# Designing a minibinder for a cupin

The target is a cupin from Pseudomonadota.

Target sequence: MKLNYSGDVPSQTVNSEWYSGQVWTTALAESEAPQRLHVVLATFAPGARTAWHTHPYGQILIATSGSGRVQLAGEPAKTLNPGDSVTIAAGERHWHGAGPDQVFTHISIQGARPDGTMADWFDLVTDEVYAQAARETHS

Starting binder: SEEQQQAIIIAVPAVARQLLQQARANGGELSPEQIARIVQNVIEAVQAMFEQQEEEEEEEEEEEHQ

Modelled complex:
Amino acid sequence: MKLNYSGDVPSQTVNSEWYSGQVWTTALAESEAPQRLHVVLATFAPGARTAWHTHPYGQILIATSGSGRVQLAGEPAKTLNPGDSVTIAAGERHWHGAGPDQVFTHISIQGARPDGTMADWFDLVTDEVYAQAARETHS
Amino acid sequence: SEEQQQAIIIAVPAVARQLLQQARANGGELSPEQIARIVQNVIEAVQAMFEQQEEEEEEEEEEEHQ
């Protein structure tokens, strides 16, 4: 018997070492070498976010629903609304996640090294840093 | 390159499908113009990722002369 649920694309919880709060991912597509691109849909519960990290080949994030935050090290955080995209250069230290009040979803595209790693991870984003980023300025 | 084109051919439809699915669920929040801009940004980002990988290969070759 084969059951096809409304959510037949599997969602997986992520490793909590590199995230704060609840995060789920769904693999949408992968390409072969040499880029080994991974196209991923990610869902962040309110307040959930990545640790600080870099991507060896860069990343593009595309916000699809909710209200997100992205911050490059040394810069103020920015809000991502559905339809916004942000390109993060190789080696740029950053984090991203949901704002405080609603679920945030985005597509991400990043390449993997030959050993399969896609990121280098650093410290978790502290509640103090997150609270500063979660406050939006009117624009 | 052919590999760059294959990566783009995989990434763009996945993004477009997801954007259209979200538009349907949310009553059409994204315009065709916004979708086209996002697709172009994806193409450019994928091209930049290939360029970064080529630069790493060139740097590794140069370091063999230490």

All structures and binding outcomes here are computed predictions, not measurements.

## The helices and the target's sheet

Problem: The starting binder is the first parent sequence, meaning the best design so far. What does A7->V/V46->A do to it?

Solution: Predicted affinity falls sharply. Binder A7, in helix 1, and V46, in helix 2, both rest on target L37 in the parent sequence. Enlarging one and shrinking the other may spoil their shared fit, but the model cannot place this design reliably.

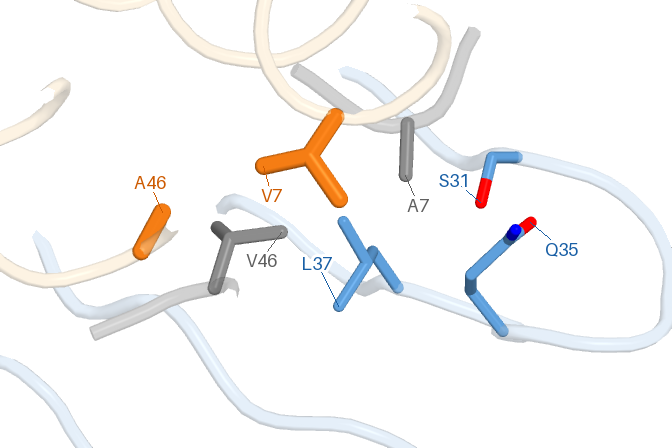
A7->V/V46->A near target S31, Q35 and L37, with old side chains gray, new ones orange and target residues blue. The close-ups each come from a single predicted structure, whose polar contacts are dashed; a bond that most other predictions lack is treated as absent in the text.

Problem: How does L19->A/L30->I/N41->Q fare?

Solution: It is predicted to impair binding. Binder L19 only grazes target I62 and T64, and L30, in the connecting loop, grazes P82 and G83. Binder N41 hydrogen-bonds to target S85, and a longer glutamine might overshoot that partner. With the new binding geometry uncertain, this remains a guess.

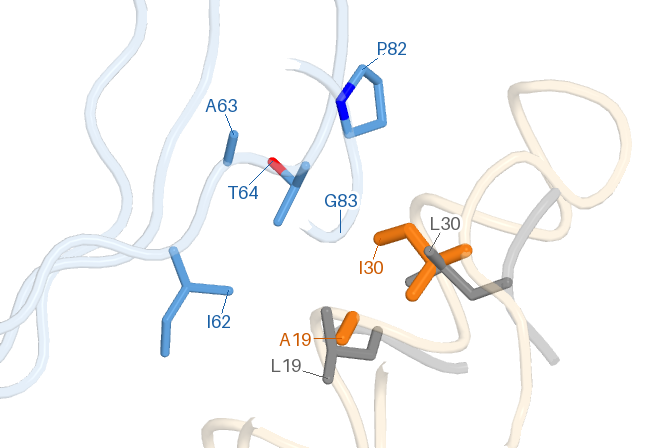
L30->I and L19->A beside target I62, T64, P82 and G83.

Problem: What follows from N26->Q/M49->S?

Solution: The pair is predicted to be very harmful, and no dependable complex emerges. Binder N26 merely brushes target T64 and S65, whereas M49 lies against target Y57, Q59, I109 and Q110. A short, polar serine could hardly fill that space, making it the likelier cause.

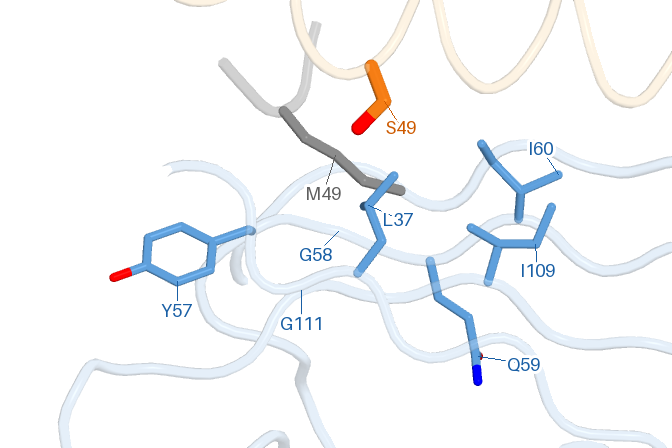
M49->S among target Y57, Q59, I60 and I109.

Problem: And V46->K/E56->D, both in helix 2?

Solution: Predicted affinity drops steeply, with no convincing placement of the binder. Lysine would bring a charge to the spot where binder V46 meets hydrophobic target L37. That probably matters more than shortening binder E56, which only skims target P56 and Y57.

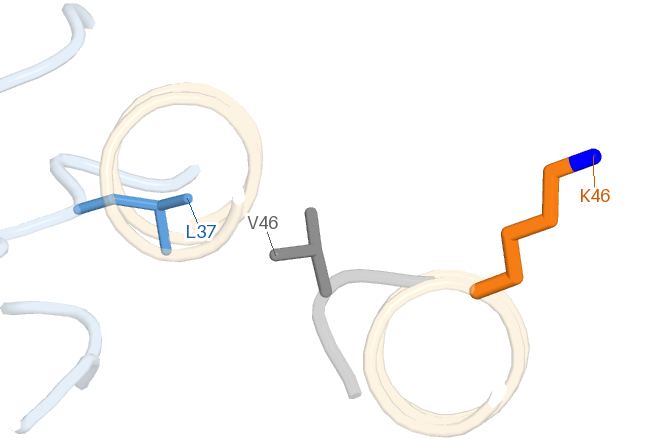
V46->K beside target L37, overlaid on the parent sequence's pose.

Problem: What happens with V42->A/A45->M?

Solution: This design is predicted to impair binding severely. Binder V42 covers target I109, and A45 sits against target I60. Alanine could leave a hollow at the former while methionine crowds the latter, though the modelled complex is too uncertain to show either.

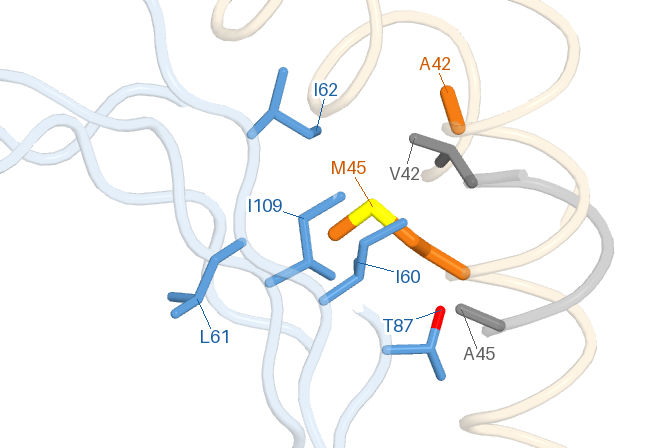
V42->A/A45->M near target I60, I62 and I109, overlaid on the parent sequence's pose.

## The end of helix 2 and the connecting loop

Problem: Farther along helix 2, what does F50->L/Q53->M do?

Solution: Predicted affinity rises, and this design becomes the parent sequence. Binder L50 keeps the phenylalanine's contact with target Q35 but leaves P34. Binder Q53 lay against target P34 and Y57, hydrogen-bonding to the P34 backbone; M53 gives up that bond and nestles among Q35, R36, Y57 and G111. Binder V42 also picks up target I62. Flexible, nonpolar methionine seems to suit the space between these loops, although the mutations share the credit.

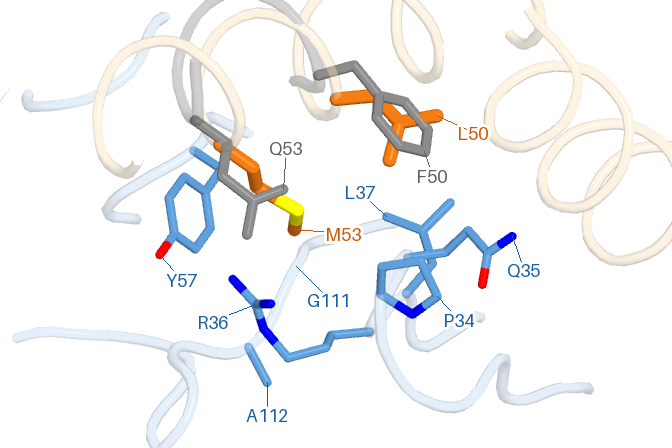
Q53->M/F50->L among target P34, Q35, R36, Y57 and G111.

Problem: What comes of L30->M/A45->E?

Solution: It is predicted to be very harmful, and the binder finds no reliable position. Binder L30 has only a glancing contact with target P82 and G83. The stronger suspect is glutamate at binder position 45, which would press a charge against hydrophobic target I60.

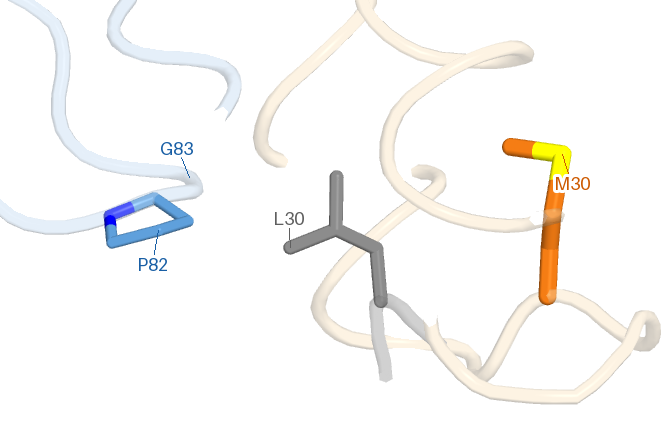
L30->M near target P82 and G83, overlaid on the parent sequence's pose.

Problem: How does Q52->L/E54->Q compare?

Solution: It is predicted to improve binding, so both mutations are kept. Binder L52 lies on target Y57 as the glutamine did, perhaps offering the aromatic ring a better hydrophobic partner. Binder position 54 has no lasting target contact before or after, and V42 lets go of target I62. The contacts alone do not account for the gain.

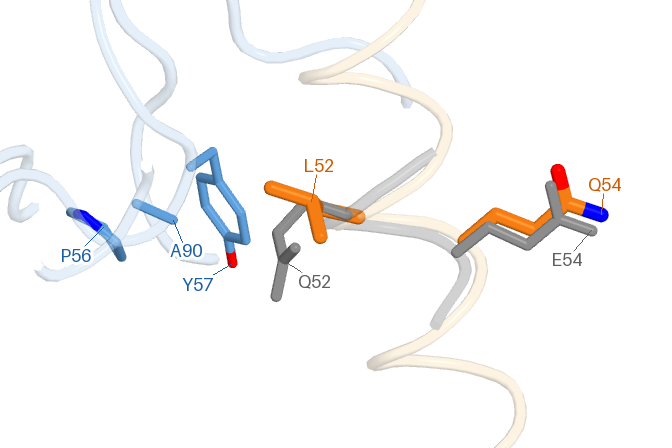
Q52->L/E54->Q near target P56, Y57 and A90.

Problem: What is the effect of Q4->M/Q22->E/L30->F?

Solution: The combination is predicted to be helpful and becomes the parent sequence. Where binder L30 had come to rest on target G83, F30 spreads across T64, P82 and G83. A flat ring plausibly suits the exposed backbone around a glycine. Binder E22 stays against target T64 but loses the glutamine's hydrogen bond to its backbone, and position 4 remains clear of the target. Phenylalanine is an appealing explanation, though it is never tested alone.

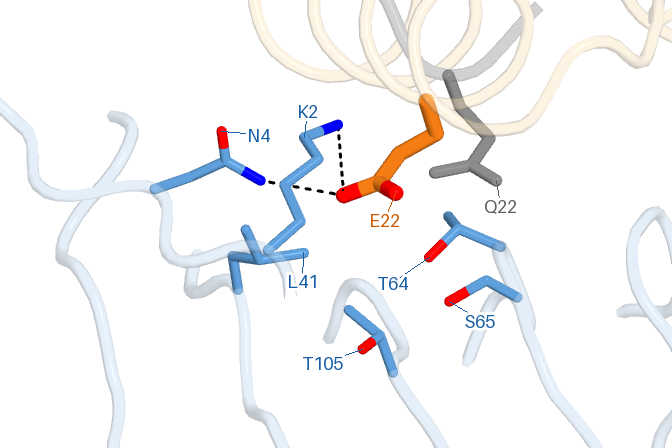
Q22->E near target T64, S65 and T105.

## Binder position 45 and the rim

Problem: What does E3->H/A45->G do?

Solution: Predicted affinity falls a long way. Binder H3 keeps the glutamate's contact with target P34 and its backbone hydrogen bond to Q35, and adds packing on Q35. Binder G45, however, scarcely reaches target I60. Binder I10, V15 and M49 also lose target S31, I62 and L37, respectively. Glycine removes a methyl group and tends to destabilize helices, which may loosen the wider fit.

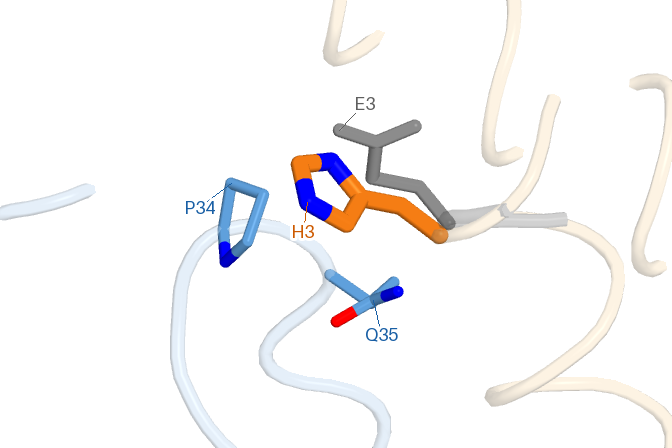
E3->H beside target P34 and Q35.

Problem: And if the pair is Q34->R/A45->G?

Solution: This is predicted to be harmless but no improvement, so the parent sequence stays. Binder Q34 had no regular partner; R34 lies on target G83 and forms a salt bridge with D84. Binder G45 again largely withdraws from target I60, while M49 shifts from target L37 to I60 and binder A14 meets target L28. The new contacts may offset a cost from glycine.

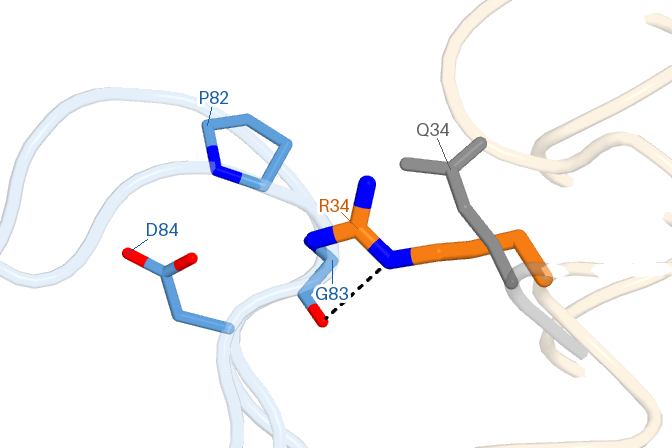
Q34->R near target P82, G83 and D84.

Problem: What about I10->L/A45->G?

Solution: The design is predicted to impair binding. Binder L10 touches target S31 just as isoleucine did. G45 again loses most of its contact with target I60, and binder M49 trades target L37 for I60. Here there is no new salt bridge to compensate, consistent with the alanine's methyl group being useful.

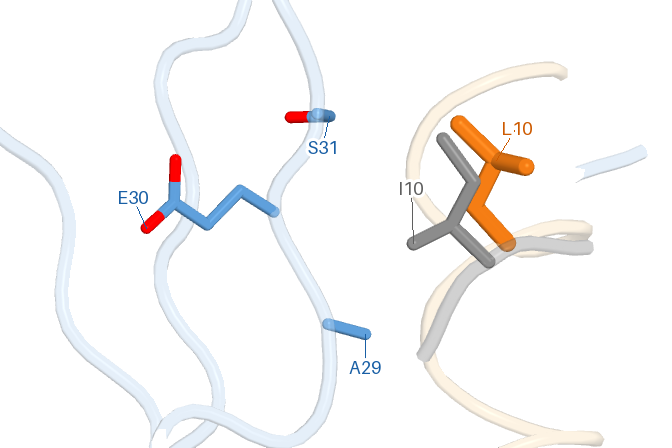
I10->L near target A29, E30 and S31.

## Helix 1 and the target's loops

Problem: How does V15->A/L50->E turn out?

Solution: It is predicted to be very harmful, leaving no trustworthy complex to inspect. Binder V15 fits against target I62 and I107, a hydrophobic patch that alanine would cover poorly. Glutamate also puts a charge where binder L50 rests on target Q35. Either could contribute.

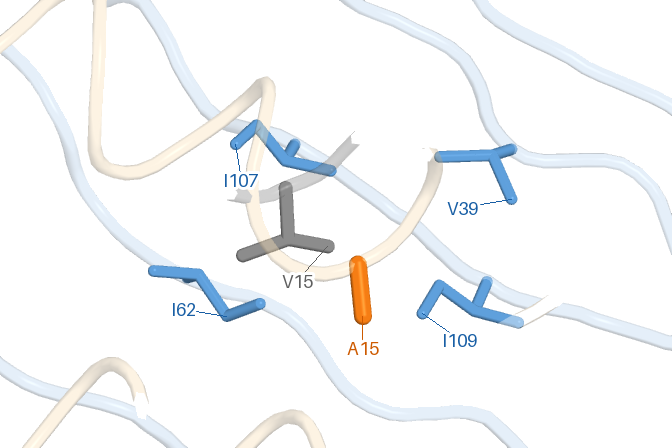
V15->A near target V39, I62, I107 and I109, overlaid on the parent sequence's pose.

Problem: What results from E3->H/V46->L/E56->D?

Solution: Predicted affinity holds about level, and the mutations are not kept. Binder L46 still covers target L37, and D56 preserves the packing and hydrogen bond that E56 now makes with target Y57. Binder H3 retains target P34 but loses the backbone bond to Q35, while A7 slips off target Q35 and M49 off L37. These conservative swaps at 46 and 56 appear tolerated, and histidine at 3 is not always costly.

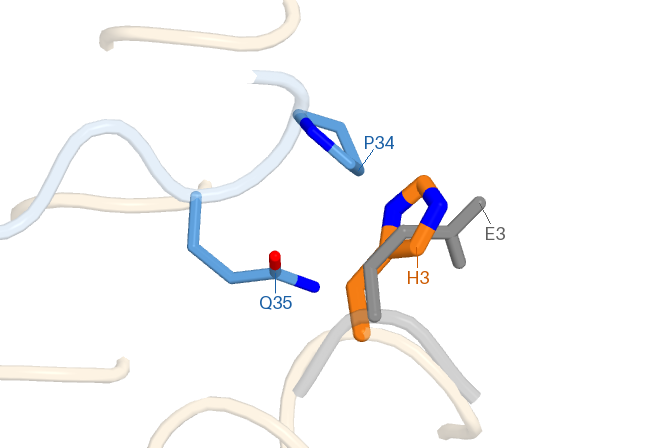
E3->H next to target P34 and Q35.

Problem: What does E3->T/Q18->V/I38->Y bring?

Solution: Predicted affinity falls. Binder V18 keeps target L28 and I107 but no longer reaches L41. Binder T3 packs on target Q35 instead of P34, preserving the backbone bond. Binder Y38 retains target I62 and G83 and adds a hydrogen bond to the G83 backbone, yet F30 loses G83 and A7 loses target Q35. The added bond apparently cannot repay the lost packing.

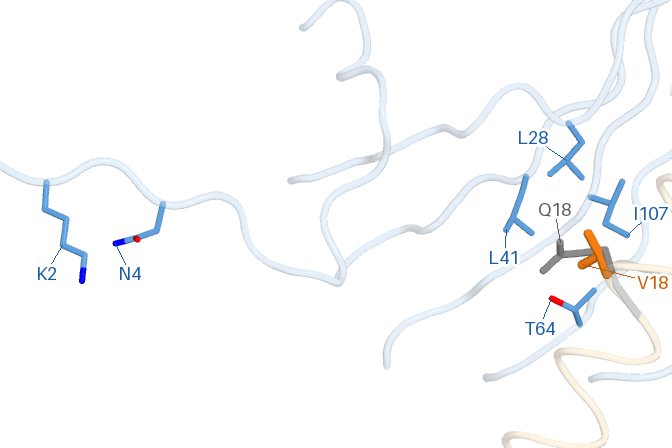
Q18->V near target L28, L41 and I107.

Problem: What happens with A7->L/E56->F?

Solution: Predicted binding is essentially unchanged, so the parent sequence remains. Binder position 7 moves from target Q35 to L37, and I10 gains target A29 and E30. In exchange, binder V46 loses target L37 and E3 leaves P34 and Q35. Binder F56 packs on target Y57 without the glutamate's hydrogen bond. Gains and losses seem to cancel.

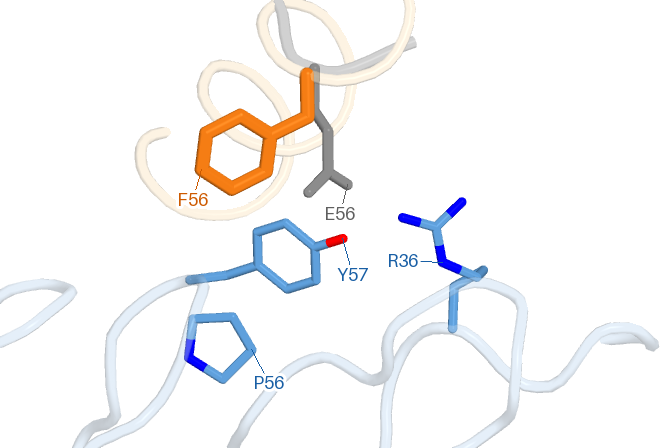
E56->F beside target R36, P56 and Y57.

Problem: How does A25->T/L52->F fare?

Solution: The pair is predicted to impair binding greatly. Binder position 25 makes no consistent target contact either way. F52 leaves the leucine's place on target Y57 for A90, and binder M49 loses target L37, Q59 and I109. The bulky ring may dislodge this stretch of helix, though β-branched threonine could also disturb helix 1.

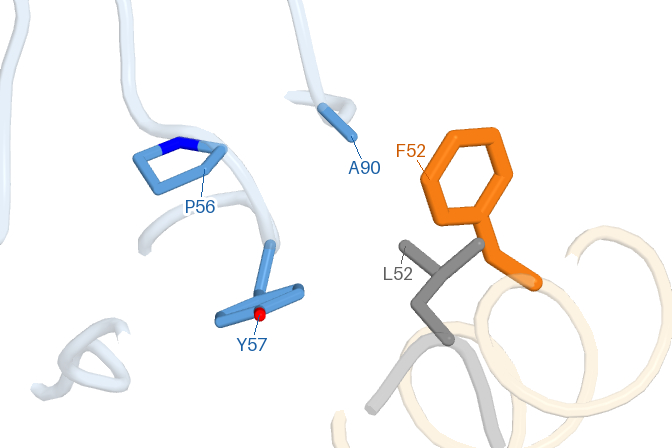
L52->F near target P56, Y57 and A90.

Problem: What follows from V15->W/F30->L?

Solution: Predicted affinity plunges, and the binder's placement becomes uncertain. Tryptophan is probably too large for the space binder V15 occupies against target I62 and I107. Leucine gives up the ring covering target T64, P82 and G83, but earlier parent sequences managed with L30, so suspicion falls mainly on W15.

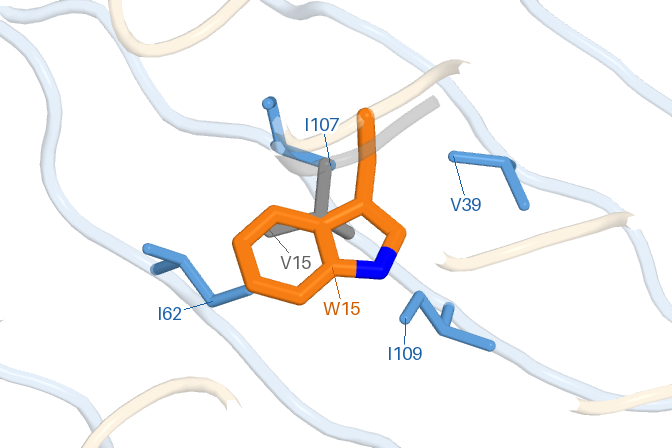
V15->W among target V39, I62, I107 and I109.

Problem: What does A7->E/A45->I/L50->I do?

Solution: It is predicted to be harmful. Binder position 7 shifts from target Q35 to L37, bringing a charge to a hydrophobic side chain. Binder I45 still meets target I60, but I50 leaves target Q35 and only brushes L37. Binder E3 loses target P34 and Q35, while L19 gains target I107. A looser hold on the Q35 loop may explain the decline.

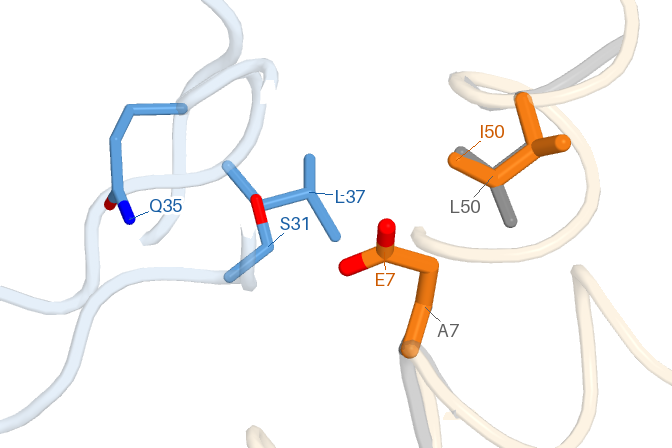
A7->E/L50->I near target S31, Q35 and L37.

## The whole interface

The best design carries Q4->M/Q22->E/L30->F/F50->L/Q52->L/Q53->M/E54->Q. It is predicted to bind far better than the starting binder, with a confidently modelled interface.

Final binder: SEEMQQAIIIAVPAVARQLLQEARANGGEFSPEQIARIVQNVIEAVQAMLELMQEEEEEEEEEEHQ

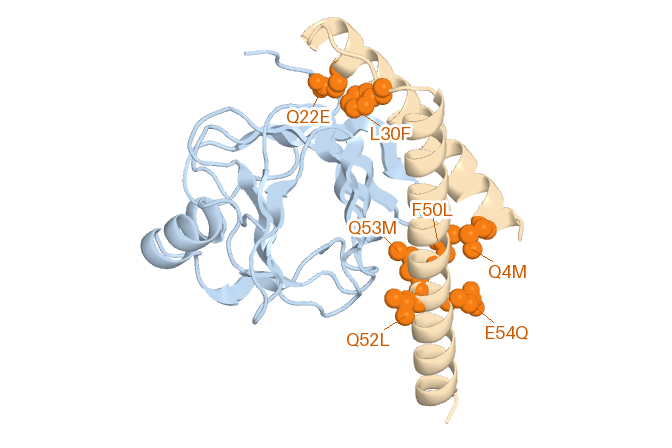
The final complex, with the target pale blue, the binder pale orange and mutated side chains as orange spheres.

Since every design combines mutations, preferences at single positions are inferences. The predictions favor a closely fitted hydrophobic core on the target's strands: binder V15 on I62 and I107, I38 on I62, V42 on I109, A45 on I60, and valine or leucine at 46 on L37. Binder M49 supplies the long, flexible side chain that spans target L37, Y57, Q59, I109 and Q110, while Q18 reaches across target L28, L41 and I107.

Around that core, they favor nonpolar cover for the target's loops: binder F30 over P82 and G83, L50 on Q35, L52 on Y57, and M53 between R36 and Y57. Polar contacts complete the modelled rim, with binder E3 bonding through backbone to target Q35, N41 to target S85, E56 to target Y57, and E57 forming a salt bridge with target R36.

The predictions argue against charges at binder positions 45 and 46, shrinking 15, 42 or 49, large aromatic rings at 15 or 52, and replacing A45 with either glycine or something bulky. Above all, they favor side chains that cover more of the target without displacing their neighbors.